Fitting a minibinder to a Bacteroidota esterase

A tryptophan sits in a surface loop of our target, an SGNH hydrolase-type esterase domain-containing protein from Bacteroidota, and a 73-residue helical minibinder lies against it. Every structure and binding effect here is predicted, not measured.

The target sequence: MEFYGNSITCGYSVEDTSDKDSPASQYENHYLSYAALTARHFNANYNCIAKSGIGILISWFPYVMPDVYDRLDPNDPKSKWDFSKFSPEIVVINLFQNDSWLTKRPEHVEFKRLFGTIPPTEDKIVSSYLSFLKSIREKYPKAKIICALGNMDATKEGSPWPGYISKAVSQLDDQAVYTYFFPYKNTAGHPKINEQKVMSNQLIQFIEEKFKW

The starting binder: DEEERELREELAKAVYKLDEDGVVRVLKKYLPNLSEEEIRKILKEHGLFPWMKEDPATVIEVMVWLVQELGKQ

Predicted complex (target, then binder):
């Protein structure tokens, strides 16, 4: 299995260590992430490409997942990953949460750099996802790809962001590409350990029902 | 990297307390060639102080990235 994500997928919650001198639990938070829990449930080898603050169209950084997903070091364009070293049967993408926040922040340095003063159109948002999805399909011709989002406010009732992903998936017309939207957790902040467990159970159920895997 | 791990730990202490002056002091330690005013301007341009409560993990990672990028100069 291979996961593409942000802080939700990293499982890092500095909030759990806010009353301590050190965020020493960061490694254990990844171990308890929904990605790691799902992979262990299936006894699957897995790889995780995730960074807190990363997006597809816009990030908190001057680079996006499409720029760096093939790098061992995100800051070194020459540090290319050899995709032949790992062939996932299932790929899970959980991105667009940061994009959903930053496209509402015209004062942000990255918004200004990419868009000036006018938010991106739906077509630009959808095409950015579709382009990344095509690049993943090119690297993994036979993988099942789950285009996921959640469980923060990008999947809240009335959010357009799941619809943008669904439109990109429909335009690709790939029989081995699927969508799964985690229900909005309806709590403040990032998903805590128990909320990560709920996410893993939901994803496990989807995979078992959909693929009988 | 031991230095990067120490930076993250120091930033987390300030960020989780919403201590903006504490953040600037940590960043000044790792970016001694920048003034505190220059550091505050960069943090404002990246929208980091108002976001510390909403997503402290992202704020810390952007600050670590800033130290790495600006520390190479």
């Amino acid at each position: 299995m291979e996961f593409y994500g942000n802080s939700i997928t990293c499982g890092y919650s500095v909030e759990d260590t806010s009353d301590k001198d050190s965020p020493a639990s960061q490694y254990e938070n990844h171990y308890l992430s929904y990605a790691a829990l799902t992979a262990r449930h299936f006894n699957a080898n897995y790889n995780c490409i995730a960074k807190s603050g990363i997006g597809i169209l816009i990030s908190w950084f001057p680079y996006v997942m499409p720029d760096v997903y093939d790098r061992l070091d995100p800051n070194d364009p020459k540090s290319k990953w050899d995709f032949s070293k790992f062939s996932p049967e299932i790929v899970v993408i959980n991105l667009f949460q940061n994009d959903s926040w930053l496209t509402k922040r015209p004062e942000h340095v990255e918004f200004k750099r990419l868009f000036g003063t006018i938010p991106p159109t739906e077509d630009k948002i959808v095409s950015s996802y579709l382009s990344f999805l095509k690049s993943i399909r090119e690297k993994y011709p036979k993988a099942k790809i789950i285009c996921a989002l959640g469980n923060m406010d990008a999947t809240k009732e009335g959010s357009p962001w799941p619809g943008y992903i669904s439109k990109a998936v429909s335009q690709l017309d790939d029989q081995a590409v699927y969508t799964y939207f985690f229900p909005y957790k309806n709590t403040a902040g990032h998903p805590k350990i128990n909320e990560q467990k709920v996410m893993s159970n939901q994803l496990i159920q989807f995979i078992e029902e959909k693929f009988k895997w | 990297d031991e230095e990067e791990r120490e930076l993250r730990e120091e930033l987390a202490k300030a960020v989780y307390k919403l201590d903006e002056d504490g953040v600037v002091r940590v960043l000044k330690k790792y970016l001694p060639n920048l003034s505190e005013e220059e550091i505050r301007k960069i943090l404002k341009e990246h929208g980091l102080f108002p976001w510390m409560k909403e997503d402290p993990a992202t704020v810390i990672e952007v600050m670590v990235w800033l130290v790495q990028e600006l520390g190479k100069q």

That tryptophan is the target's Trp60, initially contacted by binder Leu48, Trp51, Thr58 and Val62. Each round mutates the best binder so far, the parent sequence, and is compared with it.

What happens to binding when we change glutamate 9 to aspartate, glutamate 54 to tyrosine and proline 56 to valine? Result: It likely falls sharply. Binder Glu9 had rested on target Pro23 and Glu54 had grazed target His190, while Pro56 had no stable partner. The variant has no reliable placement, and we cannot single out a culprit.

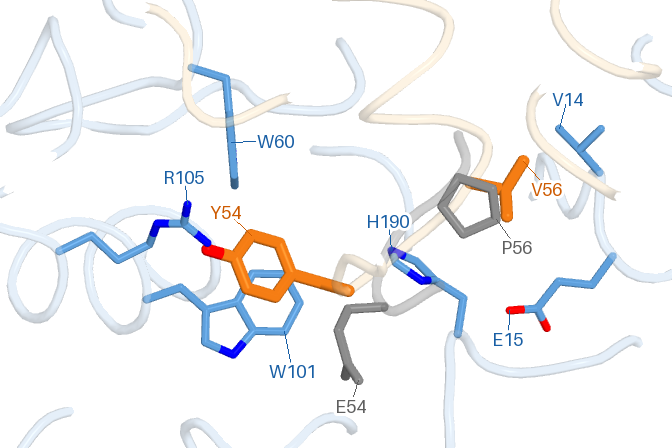
Binder Tyr54 and Val56 overlaid on the parent's pose near target Trp101 and His190, with old side chains gray, new ones orange and target residues blue. These views use one predicted model apiece and draw its polar contacts as dashes; the text counts only contacts that most of the models share.

In a word or two, what follows from leucine 48 to arginine? Result: Steep predicted decline. Leu48, in binder helix 4, lies against target Trp60, and with arginine no convincing complex forms. A long, charged side chain probably suits this greasy contact poorly.

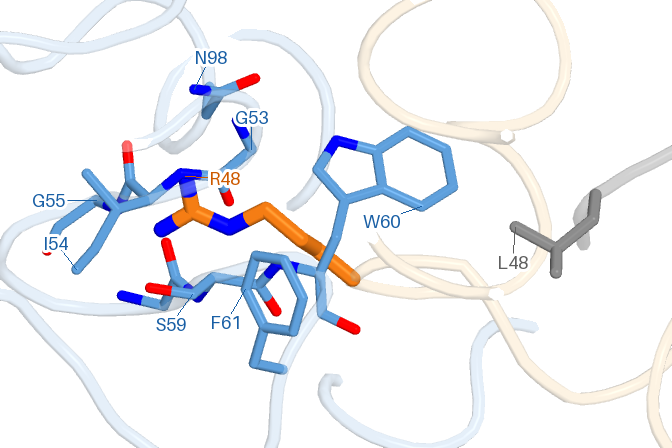
Leucine 48 to arginine, overlaid on the parent's pose beside target Trp60 and Phe61.

Does phenylalanine 49 to leucine damage the interface? Result: No, it likely benefits binding. Neither side chain holds a steady contact with the target from helix 4, so the contacts leave the gain unexplained. Leu49 joins the parent sequence.

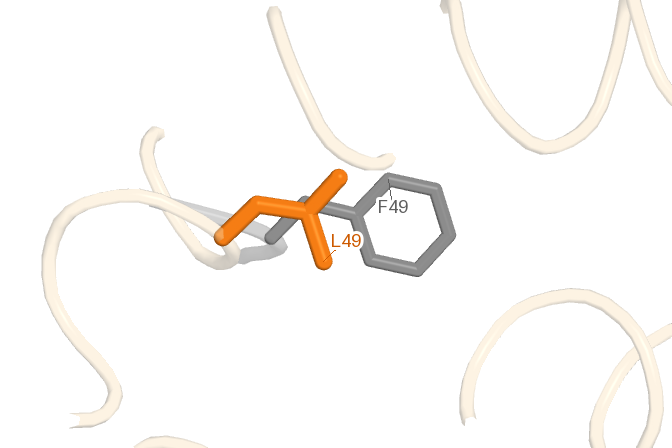
Phenylalanine 49 to leucine, with no target residue near enough to draw.

How does glutamate 4 to tyrosine fare against the parent sequence? Result: About equally, by prediction. The binder shifts its pose, but this helix 1 position has no lasting target contact before or after. Glu4 stays.

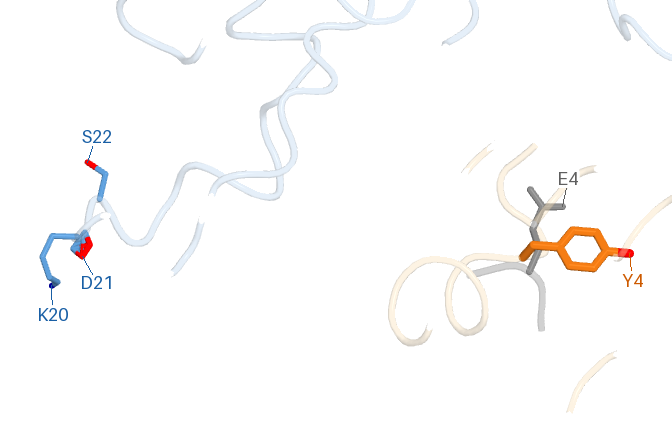
Glutamate 4 to tyrosine, with target Lys20, Asp21 and Ser22.

With histidine 46 to arginine, does the binder become less sticky? Result: No, it is predicted to become stickier. His46, in helix 3, makes a backbone hydrogen bond to target His108 and leans on Val109. Arginine keeps both, and adds a salt bridge to target Glu110 and a hydrogen bond to the Trp60 backbone, so its reach and charge plausibly explain the gain. Elsewhere, binder Trp65 meets target Tyr63 and binder Gln68 bonds to target Asn75, while Leu48 loosens from Trp60. We keep Arg46.

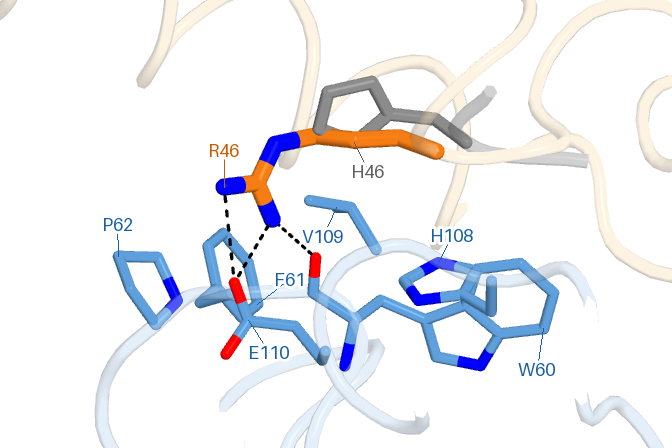
Histidine 46 to arginine, with target Trp60, His108, Val109 and Glu110.

Do alanine 12 to valine, glutamate 45 to histidine and leucine 48 to serine improve or worsen binding? Result: They likely worsen it greatly. In the parent sequence, Ala12 brushes target Pro23, Glu45 pairs backbone to backbone with target Val109, and Leu48 skims target Trp60. The variant finds no dependable pose, and any of the mutations could be responsible.

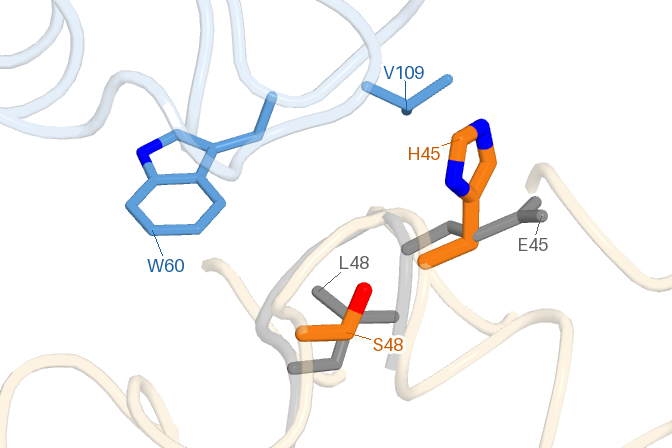
Binder His45 and Ser48 overlaid on the parent's pose near target Trp60 and Val109.

What does valine 62 to leucine do to binding? Result: It likely drops a long way. Both residues pack from helix 5 against target Trp60 and Phe61, though binder Trp65 loses target Tyr63. The contacts hardly explain so large a drop; perhaps the longer side chain crowds a snug fit.

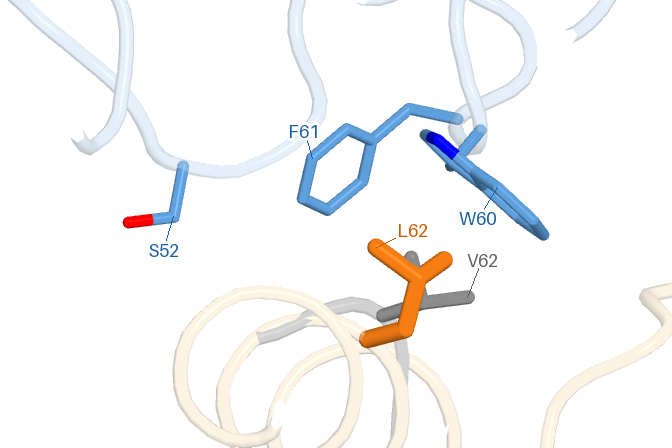
Valine 62 to leucine, against target Trp60 and Phe61.

In brief, what comes of tyrosine 16 to phenylalanine, arginine 46 to histidine and tryptophan 51 to methionine? Result: Predicted decline. Binder position 16 leaves target Ser22 and Pro23, while Met51 retains the tryptophan's contacts with target Trp60, Trp101 and Arg105. His46 gives up the Glu110 salt bridge and the Trp60 backbone bond. That reverses an earlier gain and makes it the leading suspect, though not a proven one.

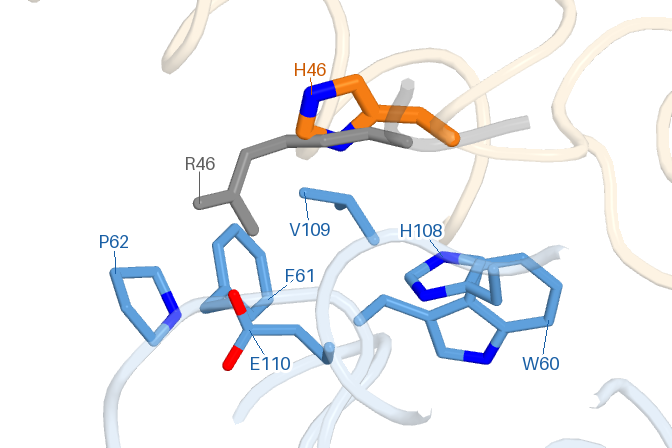
Arginine 46 to histidine, with target Trp60, His108 and Glu110.

Is the interface harmed by tyrosine 16 to isoleucine? Result: No, binding likely holds. This helix 1 position trades target Ser22 and Pro23 for Val14, suggesting that the ring is dispensable. Tyr16 remains in the parent sequence.

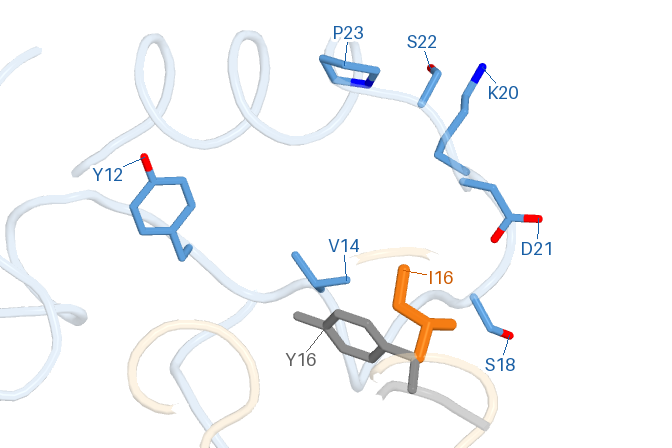
Tyrosine 16 to isoleucine, with target Val14, Ser22 and Pro23.

How does a variant with tyrosine 16 to lysine, arginine 46 to valine and glutamate 54 to methionine compare? Result: It is predicted to fare far worse. No trustworthy pose emerges. Valine cannot replace Arg46's salt bridge to target Glu110, but the binder also loses its ring at 16 and its acid near target His190, so the causes are entangled.

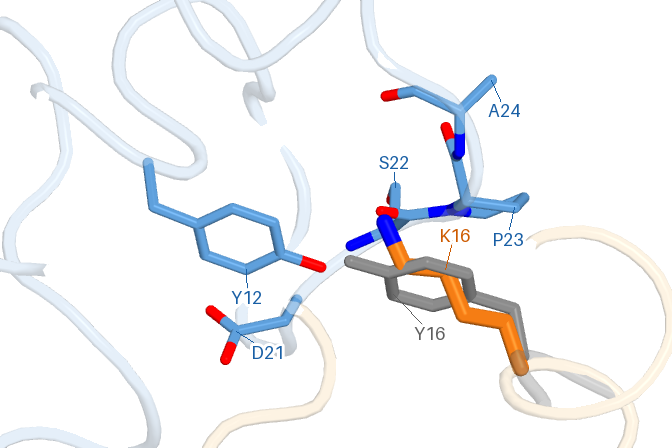
Tyrosine 16 to lysine, overlaid on the parent's pose near target Ser22 and Pro23.

Does proline 56 to tyrosine make the binder less sticky? Result: Yes, much less, by prediction. Pro56, at the start of helix 5, now nestles against target Tyr12 and Asp21, whereas tyrosine only grazes Tyr12. Binder Trp51 also loses target Arg105, and Trp65 loses Tyr63. The compact, rigid proline may help seat this helix.

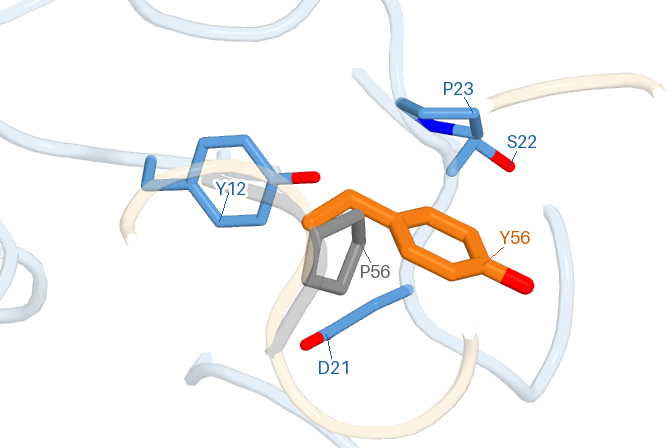
Proline 56 to tyrosine, beside target Tyr12 and Asp21.

Does tyrosine 16 to valine help or hurt? Result: Neither; the prediction is neutral. Valine gives up target Ser22 and Pro23 without finding a steady replacement, so those contacts appear to contribute little. The parent sequence stands.

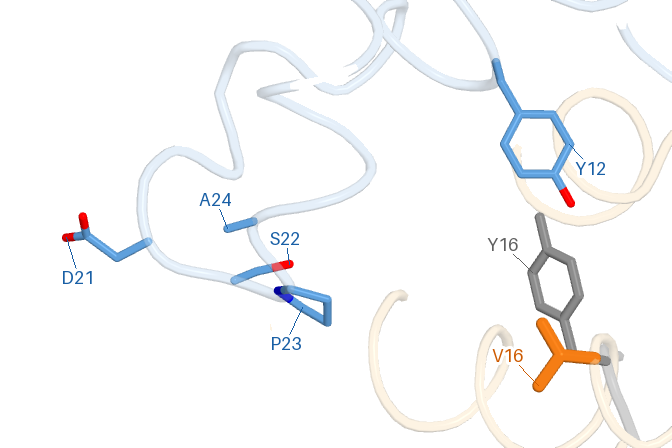
Tyrosine 16 to valine, near target Ser22 and Pro23.

Where does binding go with leucine 48 to phenylalanine? Result: Likely far down. Leu48 only lightly touches target Trp60 here, yet phenylalanine leaves the binder without a credible pose. Since arginine and the variant containing serine also fare badly, leucine's particular size and shape seem to matter.

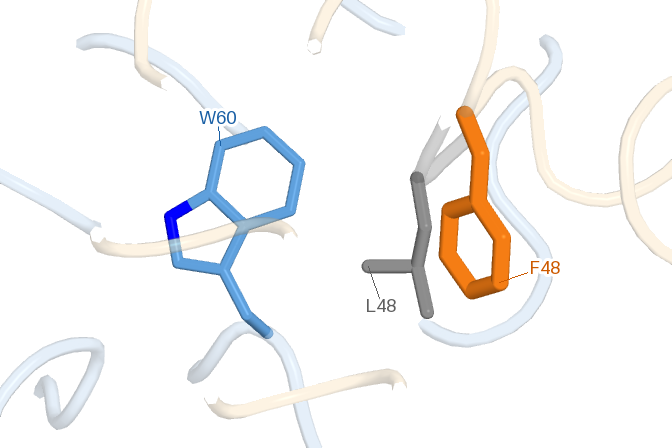
Leucine 48 to phenylalanine, next to target Trp60.

What is the predicted consequence of tyrosine 16 to phenylalanine alone? Result: None. The ring moves from target Ser22 and Pro23 to Tyr12 and Tyr27, and binder Trp65 slips off target Tyr63, with no evident cost. We retain Tyr16.

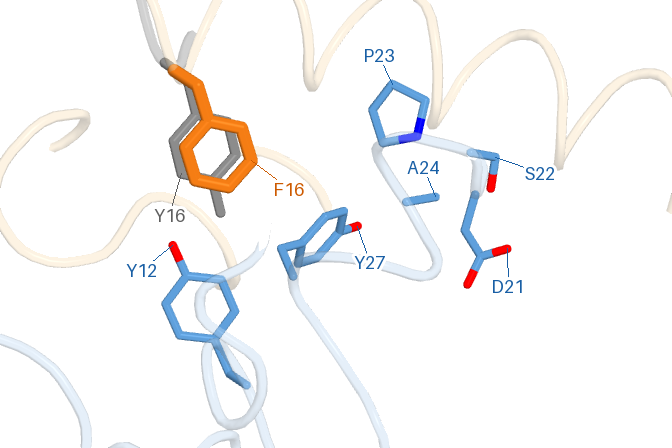
Tyrosine 16 to phenylalanine, with target Tyr12, Pro23 and Tyr27.

Do tyrosine 16 to valine, tryptophan 51 to glutamine and alanine 57 to histidine damage the interface? Result: No, they likely benefit binding. Val16 now rests on target Val14 and Glu15. Gln51 stays on target Trp60, releases Trp101 and hydrogen-bonds to Arg105. Where Ala57 simply touched target Tyr12, histidine bonds to that residue's backbone and packs against Ser7, Val14 and His190.

Nearby, binder Glu54 gains a backbone bond to target His190 and binder Asp55 bonds to target Ser7, while binder Glu61 loses its salt bridge to target Lys51. Val16 was neutral alone, which points toward the polar newcomers, but neither is tested separately. All three enter the parent sequence.

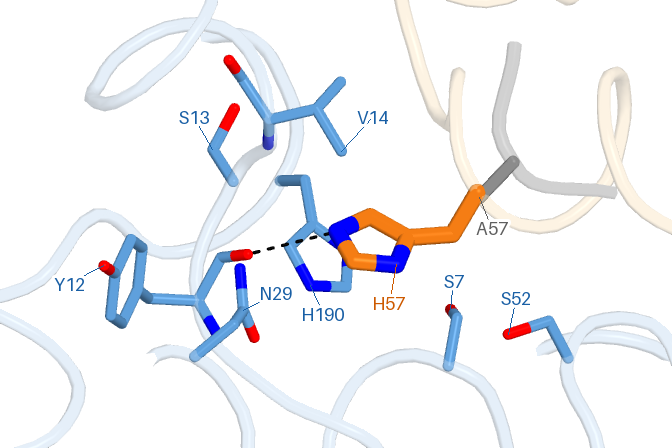
Alanine 57 to histidine, among target Ser7, Tyr12, Val14 and His190.

How does glutamate 54 to leucine fare? Result: Far worse, by prediction. Glu54, in helix 4, packs on target Trp101 and Met152 and bonds to the His190 backbone, but sits near the like charge of Asp153. Leucine removes that repulsion, yet no reliable pose remains. The position may need an acidic or at least polar side chain.

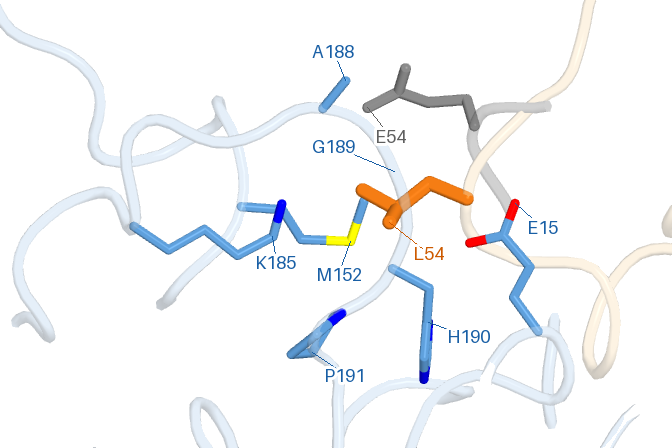
Glutamate 54 to leucine, overlaid on the parent's pose near target Met152 and His190.

Is the binder less sticky with valine 62 to histidine? Result: Yes, likely much less. Val62 sits against target Phe61, and histidine yields no convincing complex. Like leucine, it is larger than valine, again suggesting tight space.

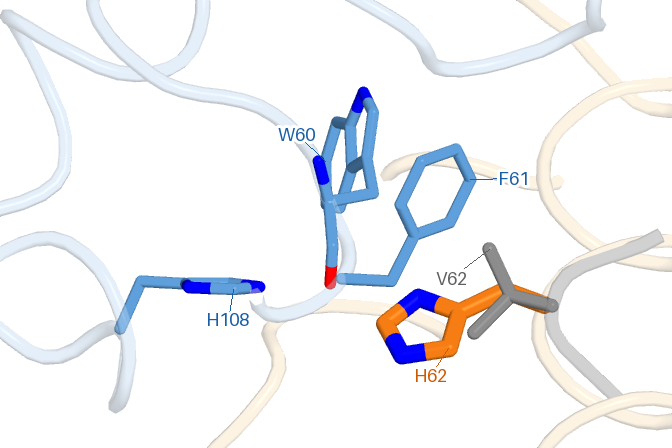
Valine 62 to histidine, with target Trp60 and Phe61.

Does glutamate 54 to aspartate improve or worsen binding? Result: Neither; it is predicted to be neutral. The shorter acid keeps the backbone bond to target His190, shedding both the packing on Trp101 and Met152 and the close approach to Asp153. These effects may cancel. Glu54 stays.

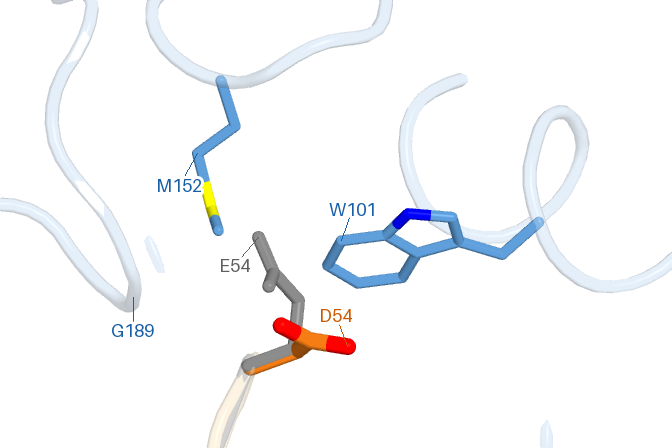
Glutamate 54 to aspartate, near target Trp101 and Met152.

The best design overall carries Val16, Arg46, Leu49, Gln51 and His57. Its modelled interface is confident, and it is predicted to bind far better than the starting binder.

Its sequence: DEEERELREELAKAVVKLDEDGVVRVLKKYLPNLSEEEIRKILKERGLLPQMKEDPHTVIEVMVWLVQELGKQ

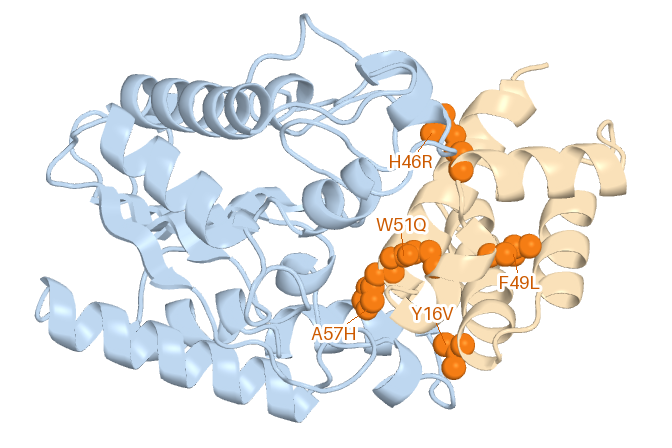
The final complex, target pale blue and binder pale orange, with side chains changed from the start as orange spheres.

So what does this target want? Around its Trp60, Phe61 and Pro62, the predictions favor closely fitted hydrophobic groups: binder Leu48 and Val62, alongside Thr58 and Trp65, which were never varied. They favor arginine at binder position 46, reaching target Glu110 and the Trp60 backbone. Toward target Ser7, Tyr12, Arg105 and His190, they favor the hydrogen-bonding Gln51 and His57, as introduced together with Val16, plus an acid at 54 and proline at 56. Leucine is preferred at 49 for reasons unseen, while position 16 accepts several hydrophobic shapes. The predictions argue against enlarging 48, 56 or 62, removing the arginine at 46, or making 54 hydrophobic.